How does a small protein hold on to a surface where a strand offers backbone hydrogen bonds, aromatic rings lie among charged groups, and a neighbouring helix carries both acids and bases? That is the problem posed by this site on a GGDEF domain-containing protein from Desulfobacterales.

Here is the target: MREKREKPNTCIHTPVSFKVLIEQERARVHRSGHHFTLLLFRLANSDALEEDLHKILFPTIMRRIRKIDQLGLYDENHIGLLLPHTAVEGARKLADELYRIVPIGEHVETSEFYVYP

Here is the starting minibinder, 92 residues long: QLFFAVITIYYKKNSEKAKRLRELASRLKSGGRPVIVELAAKNKKGKIRRYTYSVSSGGAVAASAVAADDGEDISEEELERILDELIDALSQ

Modelled complex:
């Protein structure tokens, strides 16, 4: 099976843009009856984080998520993953997979999962 | 209301981790949300093991630690002590 090497990290949403995506997904749920999970990673604030975030964390996460998933900054201390059609169990598997990747796990203090509806 | 929250705190062998875990617990209490709280640790095989407890949002924090008892090799003595201290720290 071949890696998807064409997914650059140019789709990193700002906090404002990411929250708009959340509201758009809530509206889709009303029409379709599916679920989504919002996964927030709280990051340890450090000088190494700023370089690692753009050079390692974002690219690595982008390779591991589906095309329908969205990655963004949620606030100063959190990055967010919007995961359509994903229950909490699926989101936990993704979070565990990402946490096991050493540069990511070194920066992550918590995972938070919010299921909608 | 179906909005459901789970918060996983990752154990890291470091005094700064204990400080960050306390900070997280304080934010949980101030958030007032009904949550499930988990302590998660990576074992030496890199697998994630978690220990789950509930935190009520009605102005009282009631925690009952339910360890994931698959018999894993994470230093349970340190984890158990940290859990006890975190519960005490949640009282602020």
């Amino acid at each position: 099976m071949r890696e998807k090497r064409e997914k650059p990290n140019t789709c990193i949403h700002t906090p404002v843009s990411f929250k708009v995506l959340i509201e758009q997904e809530r509206a889709r749920v009303h029409r379709s009856g599916h679920h989504f999970t919002l996964l927030l990673f709280r990051l340890a604030n450090s000088d190494a984080l700023e370089e690692d975030l753009h050079k390692i964390l974002f690219p690595t996460i982008m390779r591991r998520i589906r095309k329908i998933d969205q990655l963004g900054l949620y606030d100063e201390n959190h990055i967010g993953l919007l995961l359509p059609h994903t229950a909490v169990e699926g989101a936990r598997k993704l979070a565990d997979e990402l946490y096991r990747i050493v540069p990511i796990g070194e920066h992550v203090e918590t995972s938070e999962f919010y299921v909608y509806p | 209301q179906l909005f459901f929250a789970v918060i996983t705190i990752y154990y890291k062998k470091n005094s700064e981790k204990a400080k960050r875990l306390r900070e997280l617990a304080s934010r949980l209490k101030s958030g007032g949300r009904p949550v499930i709280v988990e302590l998660a640790a990576k074992n030496k095989k890199g697998k994630i093991r978690r220990y789950t407890y509930s935190v009520s949002s009605g102005g009282a924090v009631a925690a009952s630690a339910v360890a994931a008892d698959d018999g894993e090799d994470i230093s349970e003595e340190e984890l158990e002590r940290i859990l006890d201290e975190l519960i005490d720290a949640l009282s602020q």

Every structure here is computed, and every verdict on binding is inferred from those models without measurement. The binder's first strand pairs with the target strand running from Glu109 to Val115, while its second and third strands face the helix bearing target Arg92, Asp96 and Tyr99. Mutations are always in the binder, and each mutant is compared with the working design, the best so far.

How do Ala5→Met, Tyr10→Val, Leu24→Gln and Gly46→Glu alter the way the binder recognises the target? Predicted recognition worsens sharply, so we keep the starting design. Binder Tyr10 had rested against target Tyr99 and Val108 through Ser111, whereas the mutant cannot be placed reliably. Valine probably covers too little of that surface, though any of the four mutations could contribute.

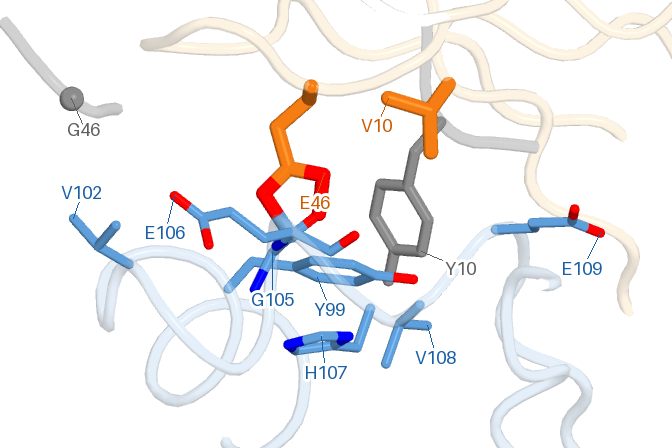
Tyr10→Val and Gly46→Glu, with old side chains gray, new ones orange, and target residues including Tyr99, Val108 and Glu109 blue. In every panel, a dashed line is a polar contact in that particular model; only those that persist from model to model count as bonds in the text.

Should we worry that Tyr10→Leu might wreck binding? Yes, binding is predicted to worsen greatly, and the mutant is dropped. This change alone leaves no dependable binding arrangement. Leucine is hydrophobic and can still make backbone bonds, so what it lacks is probably tyrosine's broad ring, its hydrogen bond to target Ser111, or both.

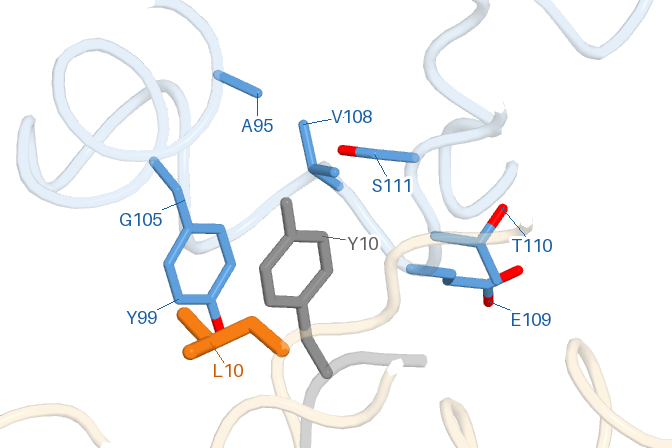
Tyr10→Leu laid onto the working design's pose, beside target Tyr99, Val108 and Ser111.

Suppose we introduce Phe4→Thr, Val6→Leu, Glu38→Gln and Arg50→Glu: what happens to binding? Predicted binding falls steeply, and nothing is kept. Binder Phe4 and Val6 had lain against target Val115 and Phe113, while binder Glu38 and Arg50 formed salt bridges to target Arg92 and Asp96. No convincing complex remains. Neutralising one bridging charge and reversing the other is a plausible cause, but the strand changes may matter too.

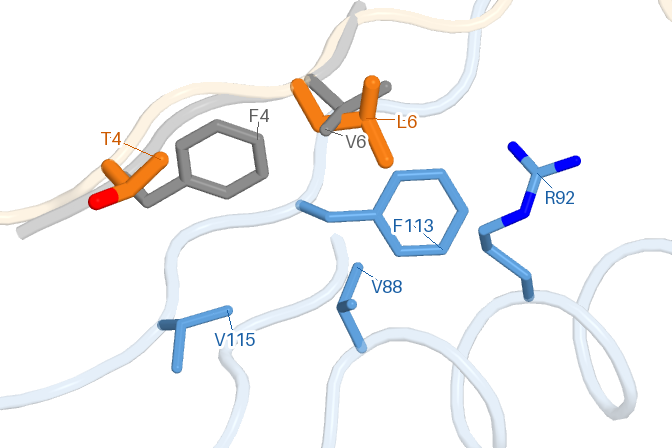
Val6→Leu and Phe4→Thr near target Val88, Arg92, Phe113 and Val115.

Do Thr8→Ile, Lys12→Ser, Arg33→Lys and Pro34→Val weaken binding? Yes, severely in the prediction, so the starting design stays. Binder positions 33 and 34 had no lasting contact, which points to the other two. Thr8 paired with the backbone of target Ser111, and Lys12 reached the backbone of target Gly105, Glu106 and Val108. Serine may be too short for that, although the mutant's placement is too uncertain to tell.

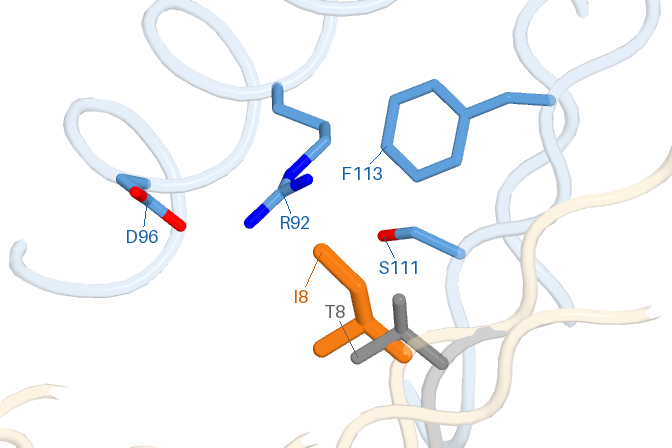
Thr8→Ile among target Arg92, Asp96, Ser111 and Phe113.

What do Phe3→Val, Tyr10→Arg, Lys12→Asp and Arg20→Lys do to recognition? It is predicted to become far worse, with no settled pose, and we discard the mutant. Binder Phe3 had touched target Tyr114 and Tyr116, and binder Arg20 had bridged to target Glu109. Losing Tyr10 could be enough, and aspartate cannot donate the hydrogen bonds that Lys12 offered the target's loop.

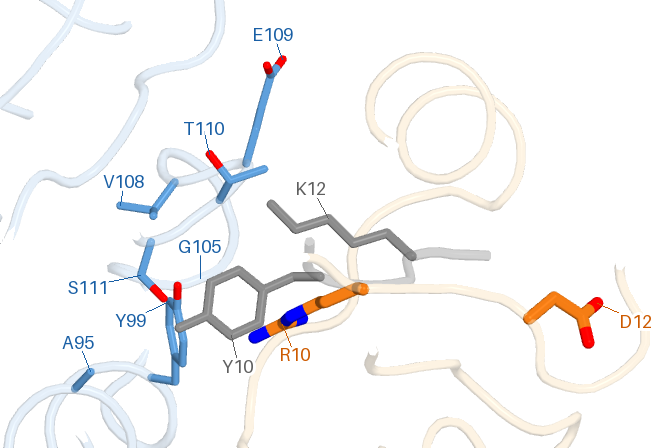
Tyr10→Arg and Lys12→Asp beside target Tyr99, Gly105, Glu109 and Ser111.

Is there reason to fear that Phe3→Ser will spoil binding? No, it is predicted to enhance it, and this becomes the working design. Position 3 gives up its ring contacts with target Tyr114 and Tyr116 and gains a backbone hydrogen bond to target Val115. Binder Leu2 now meets that valine and binder Phe4 reaches target Val88, although binder Arg20 loses target Glu109. A smaller side chain seemingly lets the end of the strand settle closer.

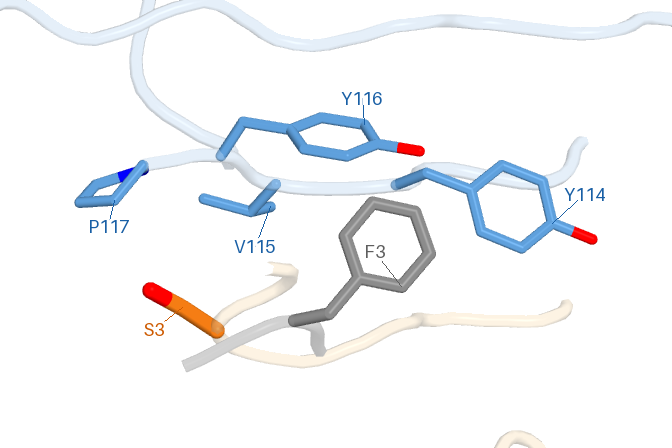
Phe3→Ser alongside target Tyr114, Val115, Tyr116 and Pro117.

If we make Leu2→Pro, Phe4→Gln, Val6→Ile and Lys19→Arg, what becomes of binding? Predicted binding increases, and all four are carried forward. Pro2 still touches target Tyr114 and Tyr116, Gln4 keeps target Val115 but loses Val88, and Ile6 stays on target Phe113. Arg19 has no stable partner. Binder Ser3 adds a side-chain hydrogen bond to the backbone of target Val115, while binder Lys12 lets go of target Gly105. The new bond and isoleucine's preference for strands may help, but no single mutation can take the credit.

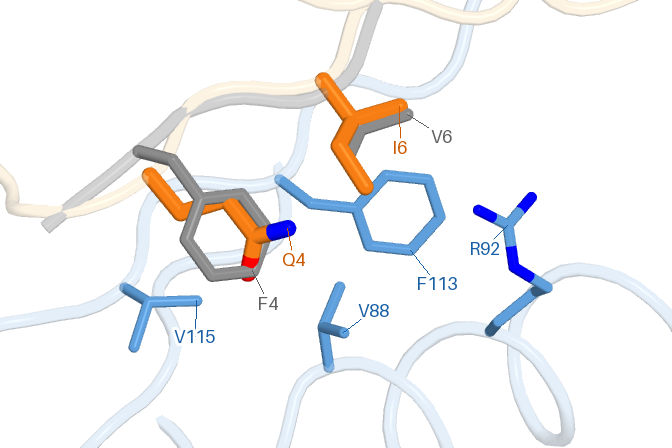
Val6→Ile and Phe4→Gln near target Val88, Phe113 and Val115.

Does Ala41→Ser weaken binding? Yes, it is predicted to, so alanine stays. Either residue only grazes target Tyr99 from the binder's second strand, and the contacts do not explain the loss.

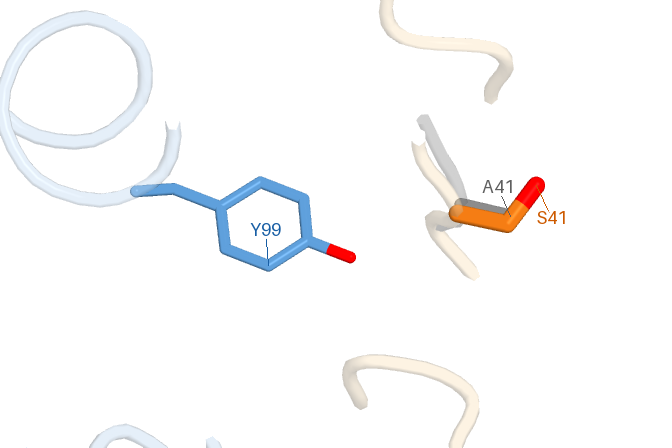
Ala41→Ser beside target Tyr99.

How does recognition respond to Pro2→Leu, Tyr10→Ala, Arg22→Phe and Arg50→Glu? It deteriorates badly in the model, leaving no trustworthy pose, and the working design stands. Alanine strips away the ring of binder Tyr10, phenylalanine cannot keep the salt bridge from Arg22 to target Glu109, and Glu50 would set an acid beside target Asp96. The earlier leucine mutant makes position 10 a strong suspect.

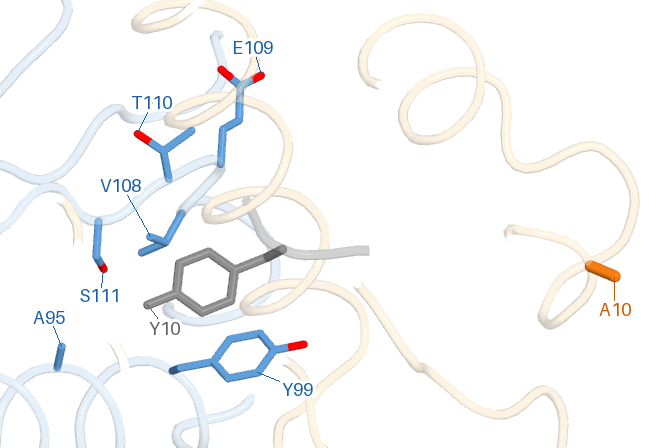
Tyr10→Ala laid onto the working design's pose, with target Tyr99, Val108 and Ser111.

Should Ser3→Trp, Ile6→Asp, Tyr11→Met and Ala40→Trp make us nervous about binding? Yes, it is expected to be far weaker, and none is retained. Binder Ser3 had bonded to the backbone of target Val115 and Pro117, and Ile6 lay against target Phe113; the other two merely brushed target Tyr99. With no clear pose to inspect, we can only infer that tryptophan crowds the strand's end or that aspartate puts charge into a hydrophobic contact.

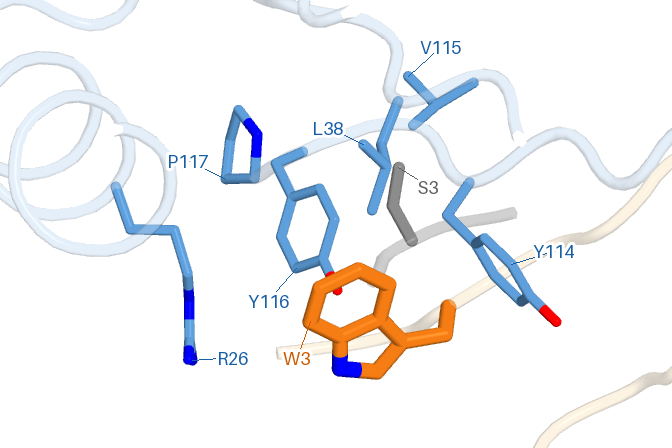
Ser3→Trp laid onto the working design's pose, near target Arg26 and Tyr114 through Pro117.

Now introduce Tyr11→Arg, Arg22→Thr, Lys29→Glu and Ile48→Thr: where does binding go? Far down, by prediction, so we set these aside. Binder Ile48 had leaned on target Asp96, Tyr99 and Arg100, and binder Arg22 had paired with target Glu109. Threonine offers less hydrophobic surface at one site and no charge at the other, which may be why the mutant finds no definite position.

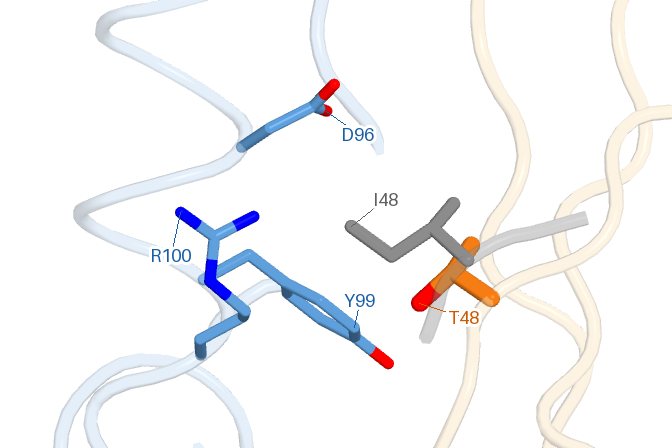
Ile48→Thr facing target Asp96, Tyr99 and Arg100.

Is binding weakened by Gln1→Arg, Tyr10→Arg, Glu38→Gln and Arg50→Leu? Yes, the predicted loss is large, and the working design is unchanged. Binder Gln1 hardly met the target, but the other mutations remove the ring of Tyr10 and the charges that paired with target Arg92 and Asp96. No reliable complex emerges, and we cannot apportion the damage.

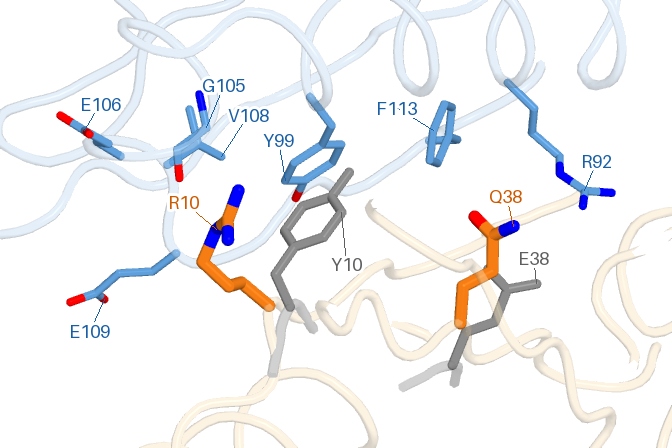
Tyr10→Arg and Glu38→Gln with target Arg92, Tyr99, Glu109 and Phe113.

How do Arg22→Tyr, Ser64→Ile, Asp73→Glu and Ile82→Val alter recognition? Predicted recognition improves, and all four join the working design. Binder Arg22 had bridged to target Glu109 at the price of sitting near the like charge of target Arg42. Tyrosine instead nestles against target Arg42, Thr110 and Glu112 and hydrogen-bonds to His78 and Glu112. Elsewhere, binder Lys42 gains a salt bridge to target Glu106, though binder Arg19 approaches target Arg42. The tyrosine is the likeliest contributor, since the other three make no persistent contact, but it is not tested alone.

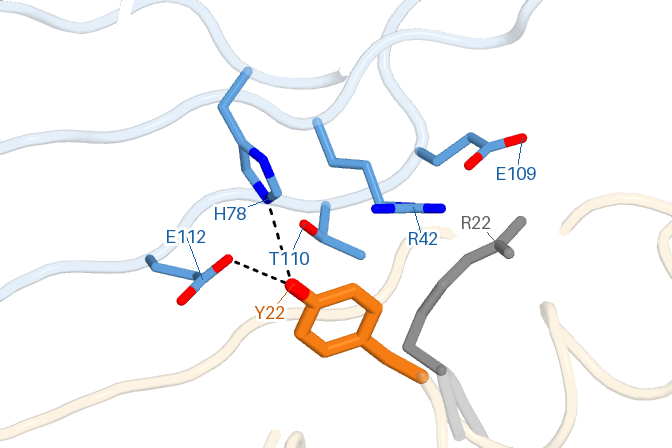
Arg22→Tyr among target Arg42, His78, Glu109, Thr110 and Glu112.

Need we worry that Ala5→Arg might ruin binding? No, it seems to leave predicted binding about where it was, and we keep alanine. Both residues touch target Tyr114, so there appears to be room for a long side chain. Binder Tyr22 loses its hydrogen bond to target Glu112 with little net effect.

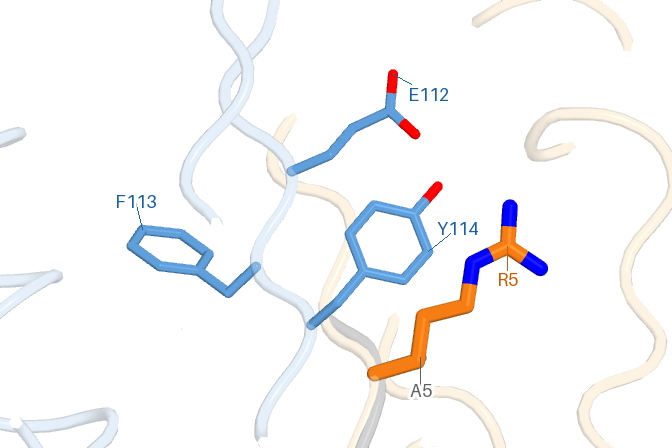
Ala5→Arg next to target Glu112, Phe113 and Tyr114.

What happens to binding when Ser3→Leu, Gln4→Asn, Arg19→Leu and Arg50→Glu go in? Computed binding decreases greatly, and the mutant is left behind. Leucine cannot make the side-chain hydrogen bonds from binder Ser3 to target Val115 and Pro117, and Glu50 would again confront target Asp96. These costs may outweigh any relief from removing a positive charge near target Arg42, though no firm pose confirms it.

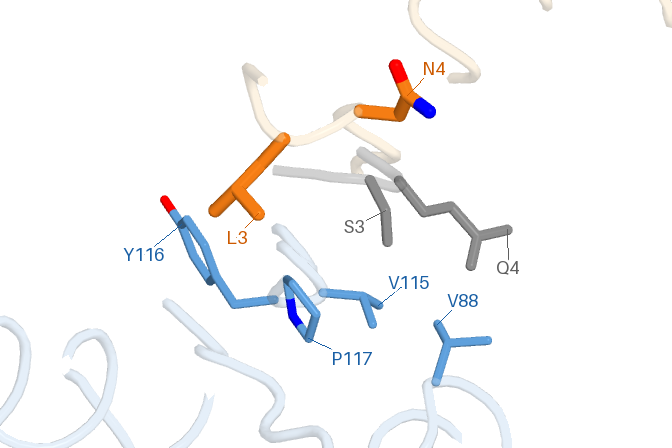
Ser3→Leu and Gln4→Asn laid onto the working design's pose, by target Val88, Val115 and Pro117.

Do Gln4→Ser, Thr8→Gln, Lys29→Met and Gly46→Trp weaken binding? Yes, the model predicts a heavy loss, so none is adopted. Binder Gln4 and Thr8 had paired with target Val115 and Ser111. In the working design, binder Lys29 also bridges to target Glu112 and touches Tyr114, while the backbone of binder Gly46 bonds to target Arg100. The mutant's pose is unresolved; the lost charge, the added bulk or disturbed strand pairing could each be responsible.

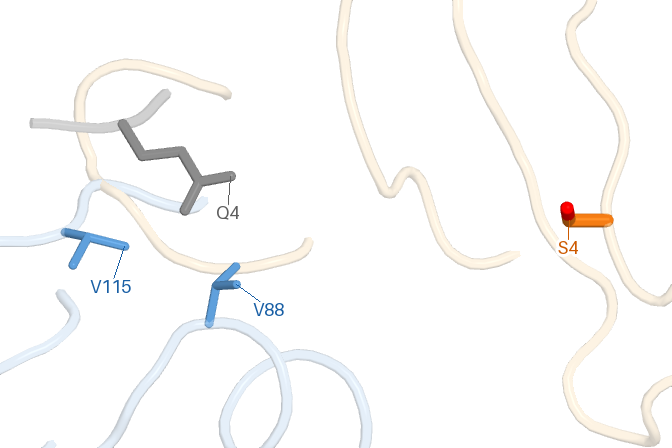
Gln4→Ser laid onto the working design's pose, near target Val88 and Val115.

The best design overall therefore carries Leu2→Pro, Phe3→Ser, Phe4→Gln, Val6→Ile, Lys19→Arg, Arg22→Tyr, Ser64→Ile, Asp73→Glu and Ile82→Val. It is predicted to bind far better than the start, through a confidently modelled interface.

Its sequence is: QPSQAIITIYYKKNSEKARRLYELASRLKSGGRPVIVELAAKNKKGKIRRYTYSVSSGGAVAAIAVAADDGEEISEEELERVLDELIDALSQ

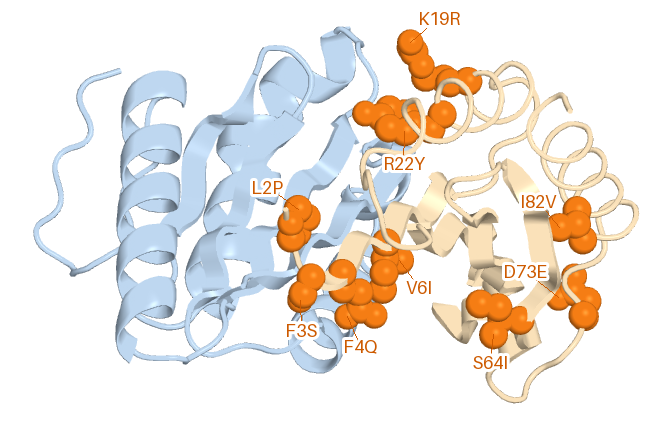
The whole final complex, with the target pale blue, the binder pale orange, and side chains that differ from the start as orange spheres.

So what does this target want? The predictions favour a binder strand paired along target Glu109 to Pro117. Single mutations make the clearest case for tyrosine at binder position 10, spanning target Tyr99 and Ser111, and for small, polar serine at position 3. With less direct support, they favour Pro2 against the target's Tyr114 and Tyr116, Gln4 on its Val115, hydrophobic Ile6 on its Phe113, and a hydrogen-bonding aromatic at position 22 beside its Arg42 and His78. Against the target's helix, the favoured designs keep an acid at binder position 38, a hydrophobic residue at 48 and a base at 50, while binder Lys12 reaches the following loop. Position 5 accepts either alanine or arginine.

The predictions argue against replacing binder Tyr10 or putting serine at position 41. They also warn against restoring bulk at position 3, charging position 6 or placing an acid at position 50, although those changes appear only alongside other mutations.